Designing an antibody Fv against a bacterial cupin domain protein

The starting design is an antibody Fv that sits across strands and loops of a bacterial cupin domain protein, held mainly by its heavy CDR loops with support from the light chain.

Target sequence: MQRDQLTFRNGFRLSIANQRSQAAVMVIPPGSSEGGPDNDHRASDQWLYVVEGTGAAIVNGHRYPLKPGAIILIERGDRHELKATGRSPLKTVNLYVPPAFEDKDTPRPAGMSSQRP

Starting design: VH: QVQLQQSGPRLVRPSQTLSLTCAISGDSITSFFAAVSWIRQSPSRGLEWLGRTYSDSDGDNDYAVSVKSRITVNPDTSRNQFTLQLNSVTPEDTALYYCARRRGGHFPGGAFVFDYWGQGTLVTVSS VL: QSALTQPASVSGSPGQSITISCTGTSSEVSRYSYVNWYQQHPDKAPKVLLYENSKRPSGVSSRFSGSKSGNTASLTISGLQAEDQADYHCSSKLKGTGAVFGGGTKLTVL

Residues are numbered sequentially along each chain, not by an antibody scheme. All structures and binding effects described here are computed predictions rather than measurements.

In CDR-H3, heavy H106 lies against target F12, M26, E34 and F101, and heavy P108 meets target A100, F101 and P107. Heavy F32 and F33 both touch target E34. Target D105 forms a salt bridge with heavy R52 and is flanked by heavy A111, heavy F112 and light K93. Light Y32 and Y34 rest on target P109 and P107, respectively. Each trial mutates the incumbent, the best design so far, and is compared with it.

1. What consequence do heavy R52->K, G105->M and G109->Y have for predicted binding? Result: Essentially none, so the incumbent stays. Heavy K52 keeps the positive charge and the salt bridge to target D105, while heavy M105 only grazes the surface. Heavy Y109 gains packing against target D40 and H41 and a hydrogen bond to the R42 backbone. However, heavy H106 loses target F101 and light Y32 loses target P109, so gains and losses may cancel.

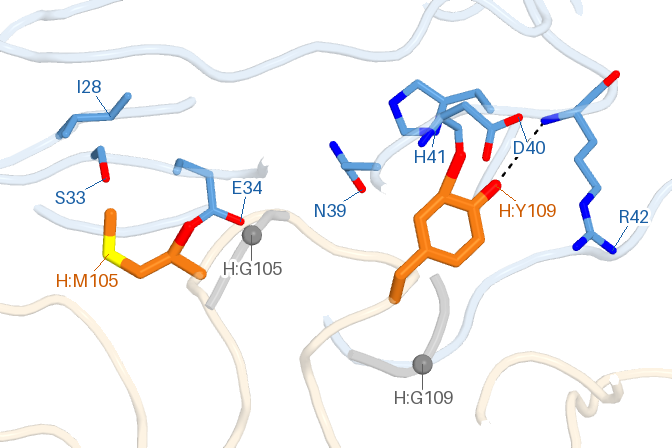
Heavy G109->Y and G105->M near target E34, D40, H41 and R42, with the old binder laid onto the new pose, old side chains gray, new ones orange and target residues blue. These views use one predicted model apiece and draw its polar contacts as dashes; the discussion ignores those that don't recur across predictions.

2. What is the predicted binding consequence of heavy S57->L and A111->Y with light S33->W? Result: Negligible. The incumbent stays. Neither heavy L57 nor light W33 makes a lasting contact. Heavy Y111 lies against target P107, whereas the alanine touched D105. Nearby, heavy P108 trades target P107 for H41, and heavy H106 loses packing on target E34 and F101. The added bulk seems merely to redistribute contacts.

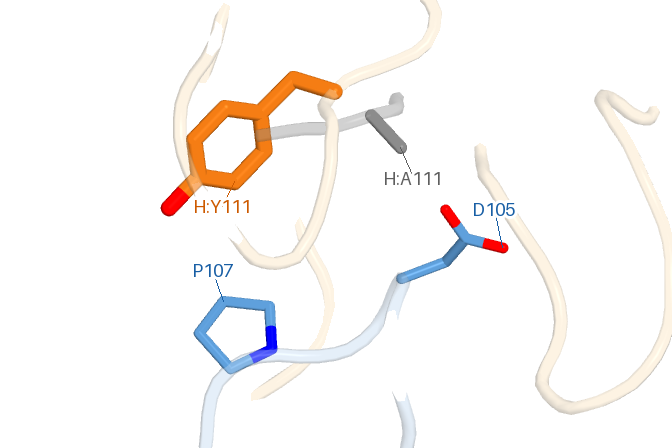
Heavy A111->Y with target D105 and P107.

3. Is predicted binding preserved with heavy F33->S and light Y32->H and Y51->L? Result: Yes, essentially preserved, and the incumbent is unchanged. The small heavy S33 gives up packing on target E34, light H32 exchanges packing on target P109 for a hydrogen bond to E102, and light L51 remains peripheral. Heavy G105 gains a backbone hydrogen bond to target E34. New polar contacts may offset the lost aromatic packing.

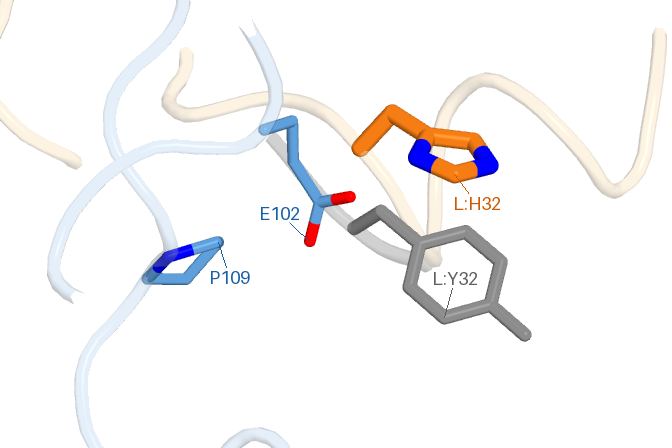
Light Y32->H with target E102 and P109.

4. How do heavy H106->D and F112->H with light G96->A affect binding? Result: Predicted binding becomes weaker, and the mutations are dropped. The variant cannot be placed reliably, so its contacts are unknown. An aspartate at heavy 106 could be poorly suited to the hydrophobic target F12, M26 and F101 and the acidic E34, all of which the histidine touches. Heavy F112, which lies against target D105, changes too, so the cause is not isolated.

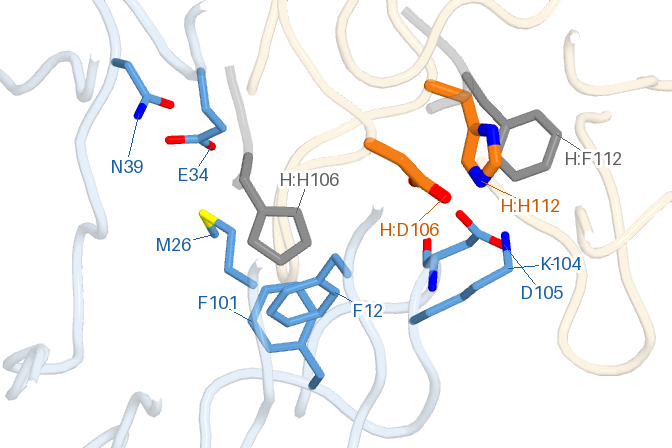
Heavy H106->D and F112->H, laid onto the earlier design's pose, with target F12, M26, E34, F101 and D105.

5. Which word describes the predicted binding effect of heavy D58->R and F112->V with light G96->S? Result: Decline. The incumbent stays. Of the original residues, only heavy F112 has a steady contact, with target D105. Valine may be too short to replace that ring, but the variant has no dependable pose, and the charge reversal or the loss of a flexible glycine could also matter.

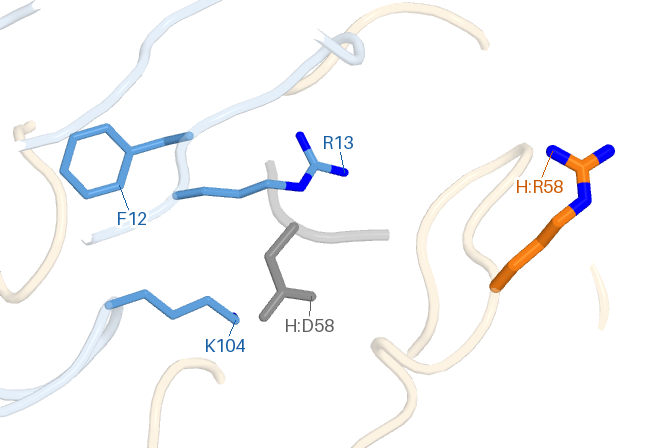
Heavy D58->R, laid onto the earlier design's pose, with target F12, R13 and K104.

6. Is binding preserved in the heavy R52->Y variant? Result: No, it is predicted to be reduced, and the arginine stays. The variant's placement is uncertain, but a neutral tyrosine cannot form the salt bridge to target D105. Since lysine keeps that bridge in trial 1, a positive charge here appears useful despite the nearby target K104.

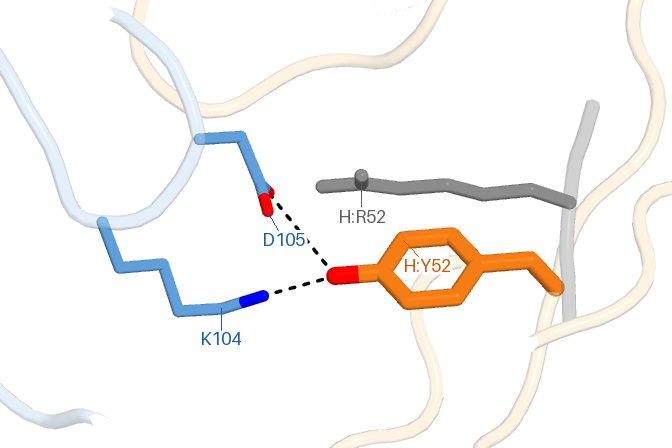
Heavy R52->Y with target K104 and D105.

7. What consequence does heavy H106->S have for binding? Result: Predicted binding becomes stronger, and this variant becomes the incumbent. Serine gives up the histidine's contacts with target F12, M26, E34 and F101 and makes no steady ones of its own. The pose shifts, bringing heavy F107 onto target F12 and heavy D60 into salt bridges with target R9 and R13. A small, neutral residue probably lets the Fv settle more favorably, so even a well-connected side chain can be worth replacing.

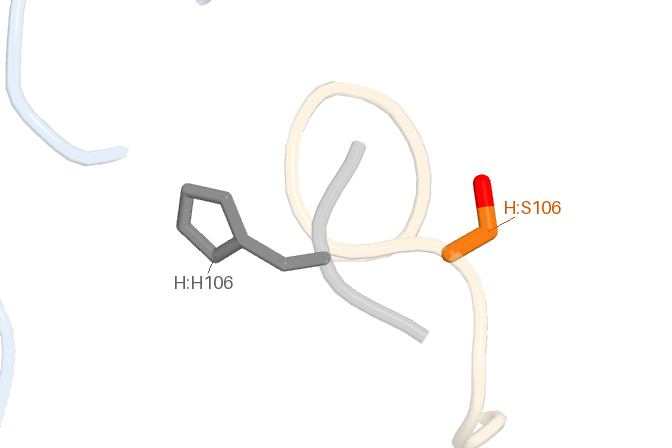
Heavy H106->S, with the old binder laid onto the new pose and no target residue close enough to be drawn.

8. What do heavy F33->L and P108->W with light S33->Y mean for predicted binding? Result: Improvement. All three are carried forward. Where proline touched target F101 and P107, heavy W108 spans target F12, M26, E34, H41, F101 and D105, its broad ring covering much of the patch that heavy H106 once occupied. Light Y33 reaches farther than serine, hydrogen bonding to target E102 and resting on T106. Heavy L33 loses contact with target E34, but in the shifted pose heavy G105 and F107 gain backbone hydrogen bonds to target G35 and E34, respectively. The new aromatics are plausible contributors, though neither is tested alone.

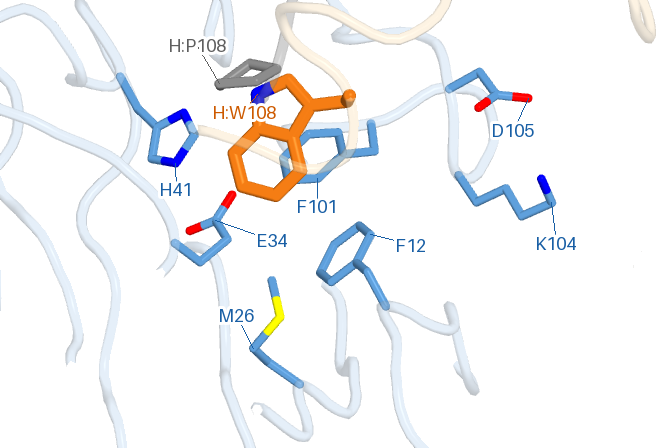
Heavy P108->W with target F12, M26, E34, H41, F101 and D105.

9. Does predicted binding hold up with heavy F32->K, F107->V and A111->K? Result: No, it is reduced, and the incumbent stays. Heavy K32 loses the ring's packing on target I28, P29, S32 and E34, and heavy V107 no longer covers target G11 and F12. The pose moves, and heavy W108 slips from target M26 and H41. Heavy K111 does gain a salt bridge to target D105 and a hydrogen bond to the K104 backbone, but these apparently cannot repay the lost packing.

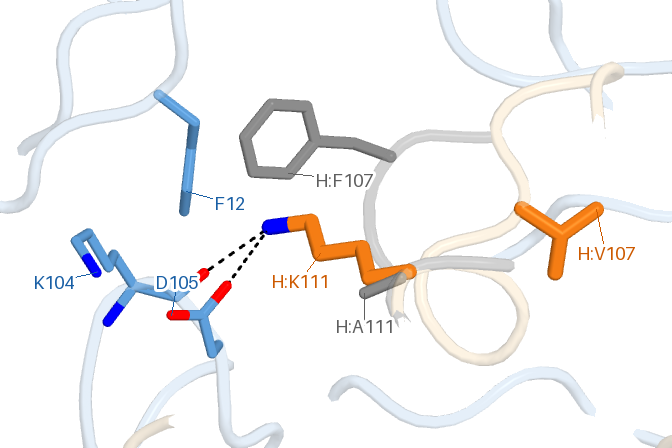
Heavy F107->V and A111->K near target F12, K104 and D105, with the old binder laid onto the new pose.

10. What does heavy S57->T do to binding? Result: Predicted binding becomes stronger, giving a new incumbent. Threonine adds a methyl group and just brushes target N10, where serine had no steady partner. Elsewhere, light Y32 gains packing on target R108. These small contact changes do not clearly explain the gain.

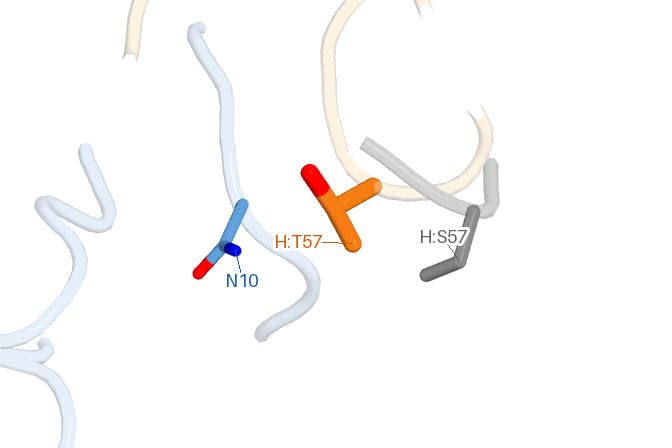
Heavy S57->T with target N10.

11. Which word sums up the predicted binding effect of heavy T57->I and G59->D with light E52->H? Result: Improvement. All three join the incumbent. The larger, nonpolar heavy I57 settles against target N10 and G11, and heavy D59 supplies a negative charge that pairs with target K104. Between them, heavy D58 gains packing on target R9 and a backbone hydrogen bond to R13. Light H52 loses the glutamate's hydrogen bond to target S113. A closer fit of CDR-H2 is the likely benefit, although no single mutation can take the credit.

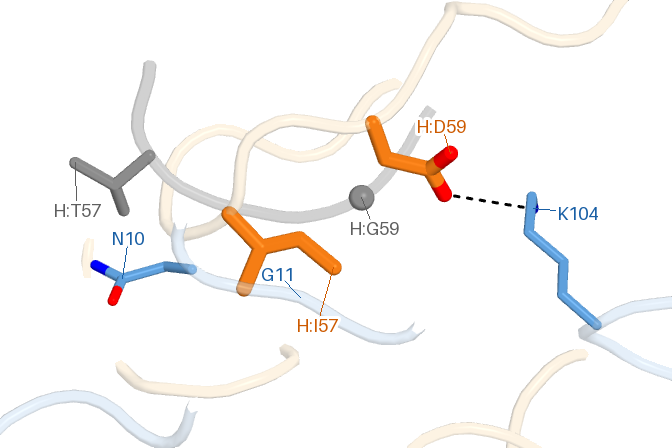
Heavy T57->I and G59->D with target N10, G11 and K104.

12. Is binding preserved in the heavy S106->H variant? Result: No, it is predicted to be greatly reduced, and serine stays. The histidine presses against target G35 and N39, which serine only skims. It does not regain its original place on target F12, M26 and F101, which heavy W108 covers in the incumbent. Together with trial 7, this suggests that bulk at heavy 106 hinders the loop's fit even when it adds contacts.

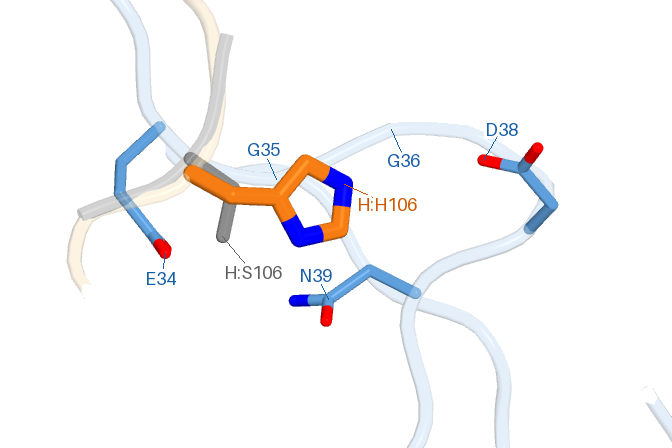
Heavy S106->H with target E34, G35 and N39.

13. What consequence do heavy I57->T and D115->H with light R31->K have for binding? Result: Predicted binding becomes weaker, and the incumbent stays. Heavy T57 loses the isoleucine's packing on target N10 and G11. As the pose shifts, heavy D58 loses its packing on target R9 and its hydrogen bond to R13, though heavy F32 picks up target G11, M26 and V27. The other two mutated positions have no steady target contact before or after, which makes heavy 57 the likeliest cause without proving it.

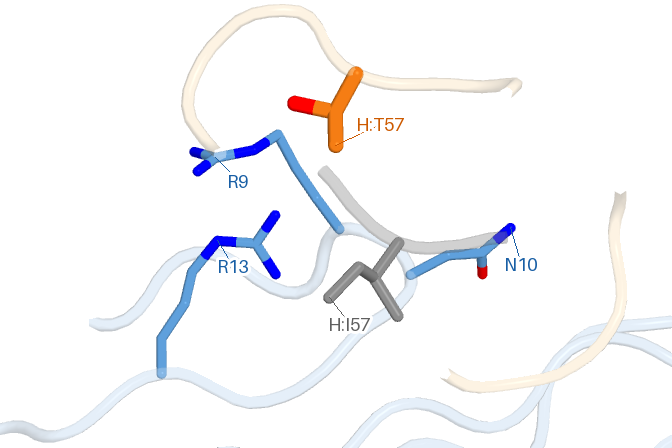
Heavy I57->T near target R9, N10 and R13, with the old binder laid onto the new pose.

14. In brief, what is the predicted binding consequence of heavy I57->Q and F112->K with light K93->H? Result: A large decline. None is kept, and no reliable pose emerges. In the incumbent, heavy I57 covers target N10 and G11, heavy F112 lies against target D105, and light K93 makes a salt bridge to target D103 and a hydrogen bond to T106. Disturbing both target loops at once may account for the size of the loss.

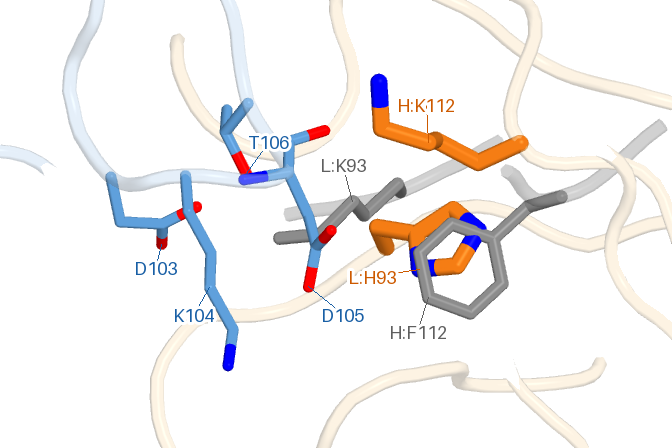
Light K93->H and heavy F112->K with target D103, K104, D105 and T106.

The best design overall is the incumbent from trial 11, which is predicted to bind far better than the start and has a confidently modelled interface. It carries heavy F33->L, S57->I, G59->D, H106->S and P108->W, with light S33->Y and E52->H.

Final design: VH: QVQLQQSGPRLVRPSQTLSLTCAISGDSITSFLAAVSWIRQSPSRGLEWLGRTYSDIDDDNDYAVSVKSRITVNPDTSRNQFTLQLNSVTPEDTALYYCARRRGGSFWGGAFVFDYWGQGTLVTVSS VL: QSALTQPASVSGSPGQSITISCTGTSSEVSRYYYVNWYQQHPDKAPKVLLYHNSKRPSGVSSRFSGSKSGNTASLTISGLQAEDQADYHCSSKLKGTGAVFGGGTKLTVL

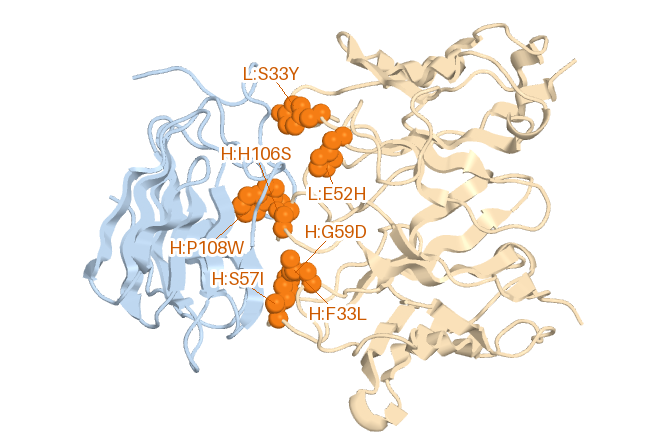
The whole final complex, with the target pale blue, the binder pale orange and side chains that differ from the start as orange spheres.

Against this target, the predictions favor aromatic rings at heavy 107 and 108 over the patch around target F12, M26 and F101, next to a small, neutral residue at heavy 106. The favored design also places heavy F32 against target P29 and E34, and light Y33 and Y34 along the target loop containing P107 and P109. In CDR-H2, it pairs a branched, nonpolar residue at heavy 57 with target N10 and G11, and acids at heavy 58 and 59 with target R9 and K104. Positive charges at heavy 52 and light 93 meet target D105 and D103.

The predictions most directly disfavor histidine at heavy 106 and tyrosine at heavy 52, each tested alone. They also argue against giving up the phenylalanines at heavy 32, 107 and 112, although that evidence comes only from combined mutations.